# An antibody Fv against a YdhG-like domain-containing protein

The target is a YdhG-like domain-containing protein from Bacteroidota: MASEIAELDNYYLKHPEPIQGCLLALKSIILAADKEISHERIYQIPFFCYKGKKLCFLWVNRKKLLLGFVEDKSLFPKIPGVRSKDQFSTMIIDPNADLPLEIILKNLQDGIAKYDRL

The starting antibody, with each chain numbered sequentially: VH: EVKLEESGGGLVQPGGSMKLSCAASGFRDLNLRMDWVRQSPEKGLEWVAEILTESKGYATNYAESVKGRFTISRDDSRSVVYLQMNNLKPEDTGIYYCTGLKFIYWGQGTTLTVSS VL: DIVLTQSPASLAVSLGQRATISCRASESVTSGGFAQLNWFQQKAGQPPKFLIYAASVLRSGVPARFSGSGSGTDFSLIIHPVEEDDTAVYFCQQMDKFPYTFGGGTKLEIK

Modelled complex:
Amino acid sequence: MASEIAELDNYYLKHPEPIQGCLLALKSIILAADKEISHERIYQIPFFCYKGKKLCFLWVNRKKLLLGFVEDKSLFPKIPGVRSKDQFSTMIIDPNADLPLEIILKNLQDGIAKYDRL
Amino acid sequence: EVKLEESGGGLVQPGGSMKLSCAASGFRDLNLRMDWVRQSPEKGLEWVAEILTESKGYATNYAESVKGRFTISRDDSRSVVYLQMNNLKPEDTGIYYCTGLKFIYWGQGTTLTVSS
Amino acid sequence: DIVLTQSPASLAVSLGQRATISCRASESVTSGGFAQLNWFQQKAGQPPKFLIYAASVLRSGVPARFSGSGSGTDFSLIIHPVEEDDTAVYFCQQMDKFPYTFGGGTKLEIK
């Protein structure tokens, strides 16, 4: 637990600006959205869980900053050959542009509502 | 485009009642916590009431100054939020705003005047 | 209730200069390292307009000359450079602890 927190903090701090600042702002937005959201290290990247269930994640891949959300698979057509990672949809965040706060908050509330209904 | 529009304000005597409405449009569904905030010259901006989503049991909370007199409710099928206000007092006078998505969206407000 | 005290109550700033507006909370509004403090702008005859989420995150479409900072009990809104369109009252708001509360406002005028 303590070593996971240190590794999680290192994930943010290892990135150069403007990516580092953008990641920290996204962390702030996500954690402030609901008091039941926890910050966890899963697959060696920052995950955010709602009442123990995966809600979203932050991932820097080849200089692209990705914010991924849990998707309702029943709303998407099944595509042959697509692997289990289709459980998440991702959006690319431009660290040099305004953060799409309204879209991010709405997506978080939608994910929370789905889990509350289970 | 998200839009909130309040209605139902007006002049009322102390002890009277009034019901405010907030029509929401531009949402696919009204799956948001909704709040009422009022504004007066004497007290500035005051949070009045919240109503949570269906998934949170439509739970409500009220400012202490209005508890027992005001009732917030919602009809998600019509995308409308209501504020029933009873036993009105002069200190309830102000502009009443409907807000959504953690106070990001605001309507234009509707004015309530409680005066004898 | 958490009291938010804004200072100054009003200020006049020359076009192009820096405006600094302070908000002090009577107790910490930071949970888990993140502040539940927002900033709003209100122009005469209009509803409040959301500017800043969680102390420092600008809403999309808010000009980069606006910035927010702070933690714990002490927060600031900085406008630099100020423009004529910035004439308004600015409010802070906390959402950390029930009941949610607003500051008393700071009136900004451009000379």

All structures and binding effects here are computer predictions, not measurements.

## Loops facing the target's helices

Which way does predicted affinity move with heavy Asn31→Tyr/light Phe34→His?

Downward, so the starting antibody remains the parent sequence. Heavy Tyr31 packs on target Lys106, which the asparagine only grazed. Light His34 keeps the phenylalanine's contacts with target Lys27 and Leu31 but loses Ser28. Two salt bridges also disappear, heavy Asp29 to target Lys106 and heavy Glu54 to target Arg117. These losses may outweigh the new packing, though neither replacement can be singled out.

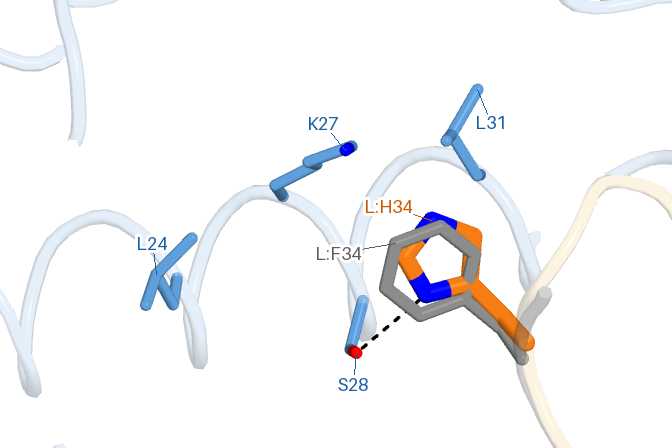
Light Phe34→His, with the old side chain in gray, the new in orange, and target Leu24, Lys27, Ser28 and Leu31 in blue. In every panel, a dashed line is a polar contact in that particular model; the text goes by what most predictions agree on, which may be fewer bonds.

What does heavy Ser55→Arg/Ile104→Val do to the modelled strength of the complex?

It weakens it greatly. In the parent sequence, heavy Ser55 fits against target Ala113 and Asp116, and heavy Ile104 against target Leu101 and Glu102. The variant has no reliable pose, so explanations are tentative: arginine may be too large for the serine's place, and valine may fall short of the isoleucine's partners.

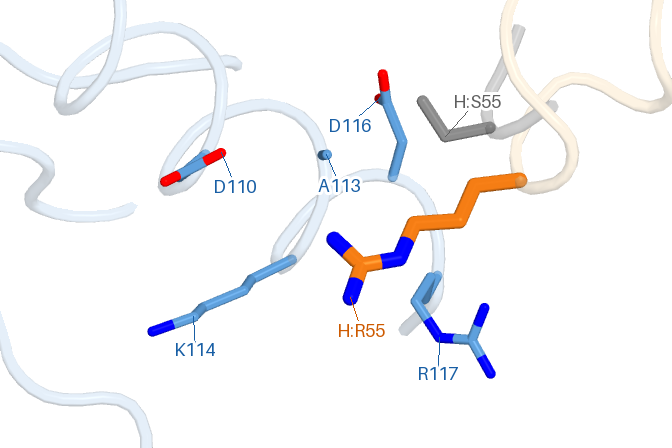
Heavy Ser55→Arg near target Ala113, Asp116 and Arg117.

What does heavy Leu32→Lys/light Val57→Asp do to the antibody's predicted affinity?

It lowers it sharply, leaving no dependable docking. Heavy Leu32 had packed on target Lys106, and light Val57 on target Ile29. One replacement risks repulsion between lysines, and the other puts a charge against a hydrocarbon side chain. Either could be responsible.

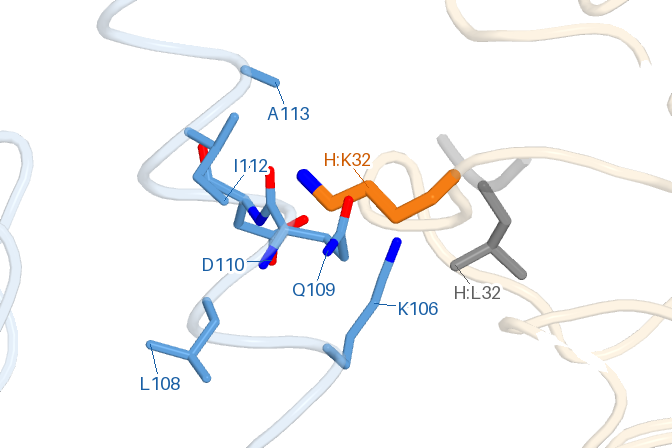
Heavy Leu32→Lys, overlaid on the parent sequence's pose, near target Lys106, Gln109 and Asp110.

## Light-chain aromatics and the heavy-chain loops

If the parent sequence acquires light Phe34→Tyr/Tyr53→Phe, where is binding expected to go?

Upward, and this variant becomes the parent sequence. Light Tyr34 keeps packing on target Ser28 and Leu31 but leaves Lys27. Light Phe53, in the framework, gives up a hydrogen bond to the backbone of target Ile29 and a contact with Leu105, while staying against Ile29, Ala32 and Leu101. That nonpolar patch may prefer a ring without a hydroxyl, but this pair cannot apportion the credit.

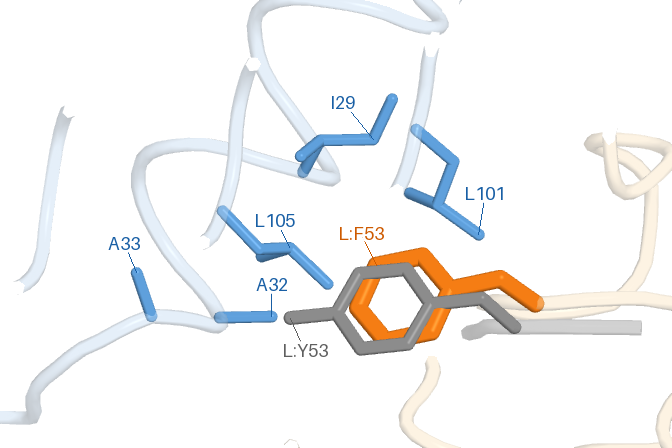
Light Tyr53→Phe among target Ile29, Ala32, Ala33, Leu101 and Leu105.

Is heavy Asp29→Tyr/Ser55→Asn predicted to help or hurt?

It hurts. Heavy Asn55 reproduces the serine's packing on target Ala113 and Asp116, along with its hydrogen bond to Asp116. Heavy Tyr29 finds no stable partner in place of the salt bridge to target Lys106, and heavy Leu32 also loses that lysine. The visible losses lie in CDR-H1, although the larger side chain at heavy 55 could contribute.

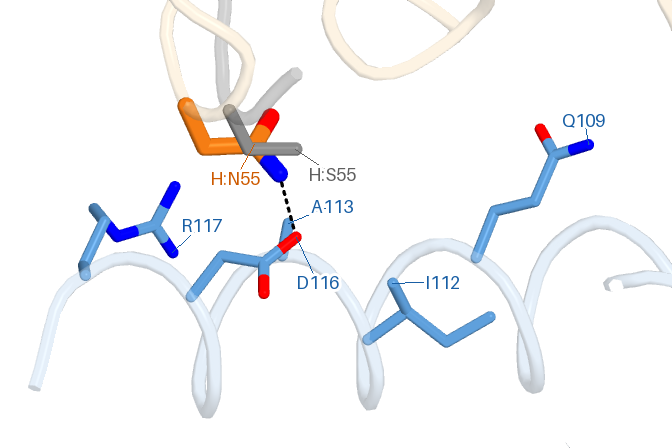
Heavy Ser55→Asn beside target Ala113, Asp116 and Arg117.

In which direction does heavy Ile104→Asn move computed affinity?

Steeply downward, with no trustworthy pose. The isoleucine packed on target Leu101 and Glu102, and asparagine substitutes a polar amide for that hydrophobic surface. Because this replacement comes alone, it marks heavy 104 as a sensitive position, probably a nonpolar anchor.

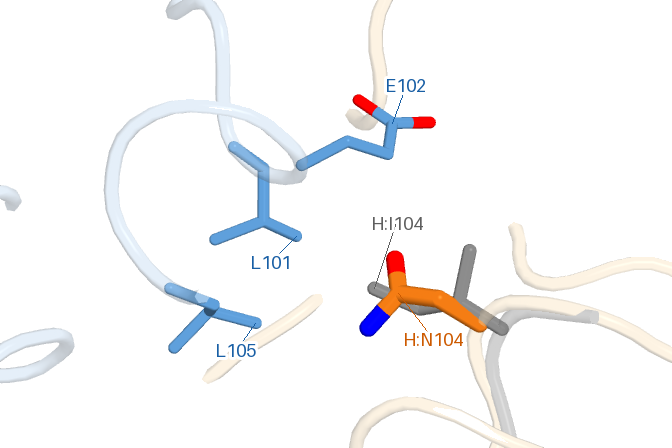
Heavy Ile104→Asn near target Leu101, Glu102 and Leu105.

What does heavy Asn31→Tyr/light Gln36→Tyr do to the predicted strength of the complex?

It weakens it greatly. Heavy Tyr31 replaces glancing contacts with packing on target Arg117 and a backbone hydrogen bond to Gln109. Light Tyr36 keeps the glutamine's contact with target Ala32 and adds Lys35. However, heavy Asp29 and Leu32 both lose target Lys106, and heavy Lys56 comes near the like charge of target Lys51. That same approach occurred in the earlier heavy Tyr31 variant, suggesting that the ring disturbs the fit, though it is never tested alone.

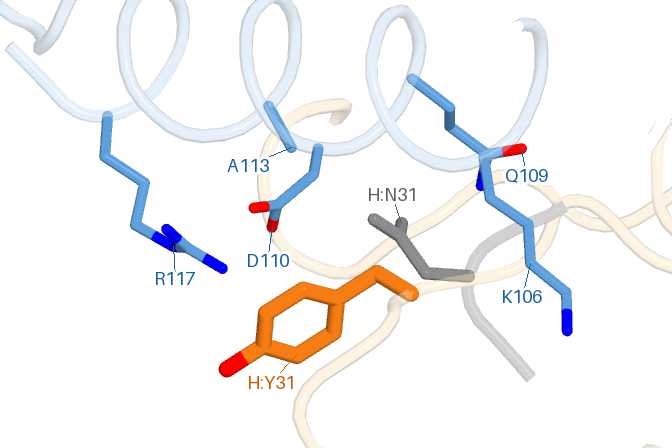
Heavy Asn31→Tyr near target Lys106, Gln109 and Arg117.

## CDR-H3 and the light-chain framework

What does heavy Lys102→Leu do to modelled affinity for the target?

It raises it, and the replacement joins the parent sequence. The lysine hydrogen-bonded to the backbone of target Ala32 and packed on Ala33, whereas the leucine packs on target Leu105. A leucine pairing plausibly suits this nonpolar area better than a charge that must shed water to enter it.

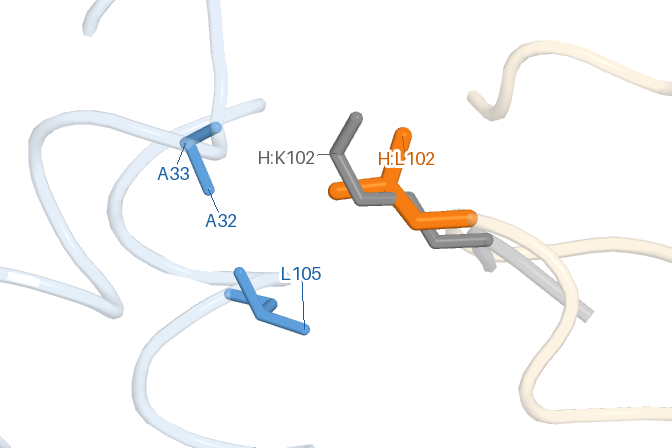
Heavy Lys102→Leu beside target Ala32, Ala33 and Leu105.

Suppose the parent sequence takes on light Phe53→Tyr: which way would predicted binding move?

Downward, so phenylalanine stays. The tyrosine retains the packing on target Ile29, Ala32 and Leu101 and adds hydrogen bonds to the backbone of Ile29 and Ala33. These apparently fail to repay the cost of burying a hydroxyl. This reversal supports the idea that light Phe53 contributed to the earlier gain.

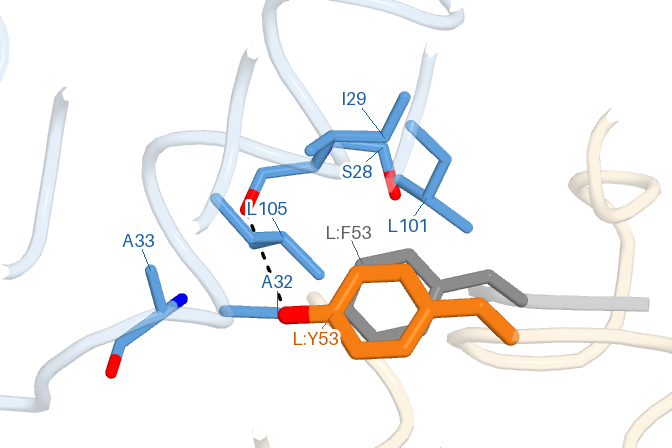
Light Phe53→Tyr among target Ile29, Ala32, Ala33 and Leu101.

## CDR-L1, CDR-H1 and their neighbors

Should light Gly32→Arg be expected to help or hurt?

It helps, and it is carried forward. Glycine only brushed target Lys27 and Leu31. Arginine packs on target Leu31 and Lys35 and hydrogen-bonds to the backbone of Leu31 and Ile37. Its length and its hydrogen-bond donors likely let it reach carbonyl groups where a helix gives way to a loop.

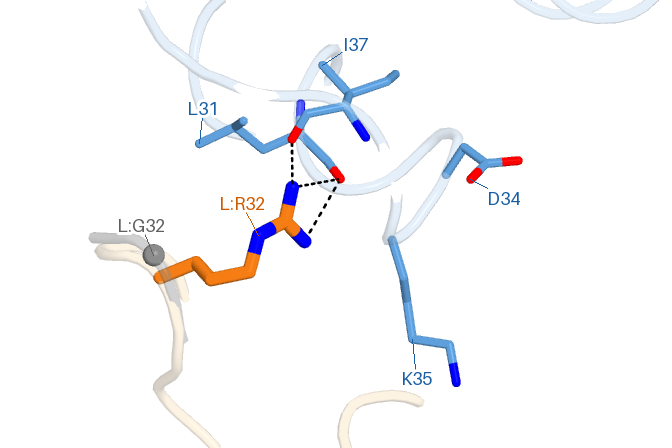
Light Gly32→Arg beside target Leu31, Asp34, Lys35 and Ile37.

Which way does predicted affinity go with heavy Asp29→Asn?

It stays about level, and the parent sequence keeps its aspartate. That residue forms a salt bridge with target Lys106 but also sits near the negative charge of target Asp110. Asparagine holds no lasting contact, so losing an attraction and a repulsion together may roughly cancel out.

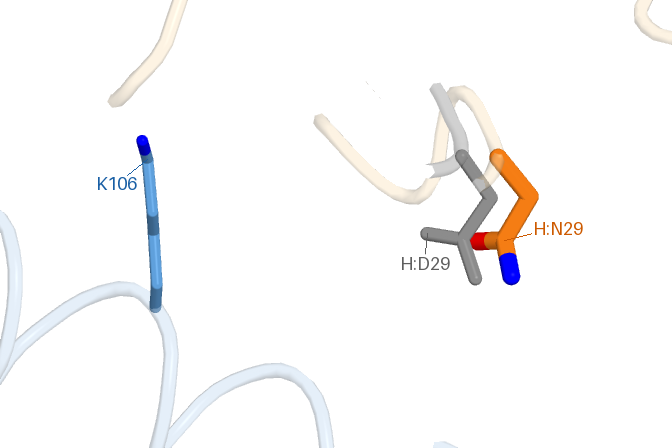
Heavy Asp29→Asn near target Lys106.

How does light Arg32→Trp/Ala54→Gln affect the computed strength of the complex?

It weakens it severely, and no convincing pose remains. Tryptophan is unlikely to reproduce the arginine's hydrogen bonds to the backbone of target Leu31 and Ile37. Glutamine adds bulk where light Ala54 just skimmed target Ser28. Lost bonds, crowding or both could be at work.

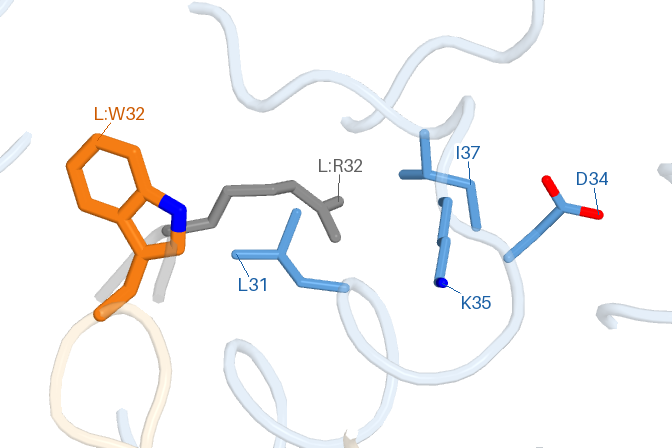
Light Arg32→Trp near target Leu31, Lys35 and Ile37.

What does heavy Arg28→Lys/light Tyr34→Asp do to predicted affinity?

It lowers it. Neither residue at heavy 28 holds a steady target contact here. Light Tyr34 had packed on target Ser28, Leu31 and Ala32 and hydrogen-bonded to the Leu31 backbone, while aspartate packs on and bonds to Ser28 alone. Light Arg32 gains a bond to the backbone of target Asp34, and light Phe53 reaches target Leu105, but these seem not to compensate. The lost ring is the likelier cause, although it is not isolated.

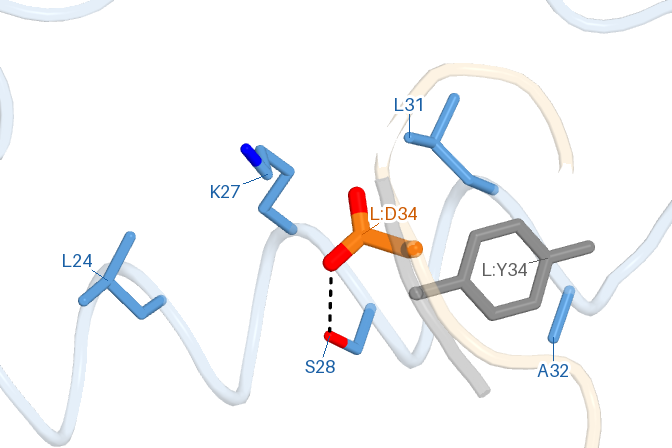
Light Tyr34→Asp beside target Ser28, Leu31 and Ala32.

If the parent sequence acquires heavy Asp29→Asn/Leu32→Phe, where would modelled binding go?

Upward, and both replacements are kept. Heavy Asn29 gives up the salt bridge to target Lys106 and now hydrogen-bonds to target Asp110, the aspartate's like-charged neighbor. Heavy Phe32 only grazes target Gln109, as the leucine grazed Lys106, while heavy Asn31 gains packing on target Ala113. Since Asn29 alone made little difference to this same parent sequence, Phe32 appears to matter, alone or in combination. Its own contacts do not explain why, but it may reposition the loop.

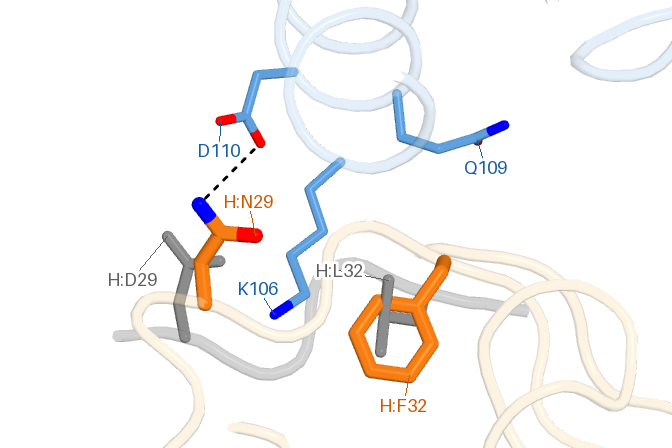
Heavy Asp29→Asn/Leu32→Phe near target Lys106, Gln109 and Asp110.

## The whole interface

That variant is the best overall, with a confidently modelled interface and predicted binding far stronger than at the start. It carries heavy Asp29→Asn/Leu32→Phe/Lys102→Leu and light Gly32→Arg/Phe34→Tyr/Tyr53→Phe.

Its sequence is: VH: EVKLEESGGGLVQPGGSMKLSCAASGFRNLNFRMDWVRQSPEKGLEWVAEILTESKGYATNYAESVKGRFTISRDDSRSVVYLQMNNLKPEDTGIYYCTGLLFIYWGQGTTLTVSS VL: DIVLTQSPASLAVSLGQRATISCRASESVTSRGYAQLNWFQQKAGQPPKFLIFAASVLRSGVPARFSGSGSGTDFSLIIHPVEEDDTAVYFCQQMDKFPYTFGGGTKLEIK

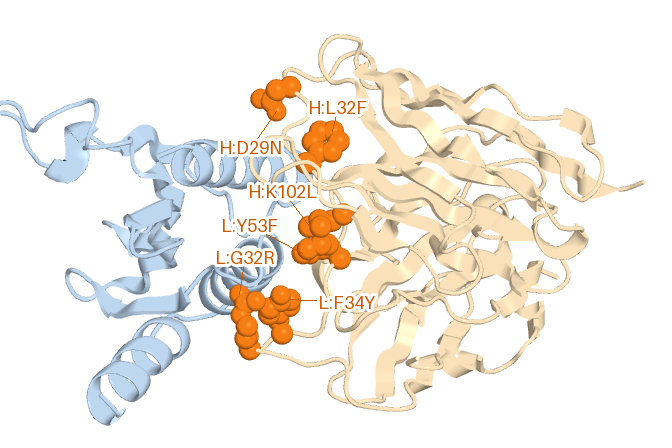
The final complex, with the target in pale blue, the antibody in pale orange and the side chains that differ from the start as orange spheres.

The predictions favor hydrophobic side chains against target Ile29, Ala32, Leu101 and Leu105, supplied by light Phe53 and Val57 and heavy Leu101, Leu102 and Ile104. Beside them, they favor an aromatic ring at light 34 to cover target Ser28 and Leu31, and a long hydrogen-bond donor, light Arg32, to reach the target backbone.

Around target Asp110, the favored arrangement has neutral amides at heavy 29 and 31, paired with heavy Phe32 and a salt bridge from heavy Arg28. Small heavy Ser55 fits against target Ala113 and Asp116. Other salt bridges, never probed directly, join heavy Glu54 to target Arg117, heavy Lys56 to target Asp34 and Asp116, and light Arg59 to target Glu102.

Single replacements argue against polar groups on the nonpolar patch, at heavy 102 and 104 and light 53, even when they add hydrogen bonds. Paired replacements also counsel caution with tyrosine at heavy 29 or 31, larger residues at heavy 55, charges at heavy 32 or light 57, and giving up light Arg32 or the large ring at light 34.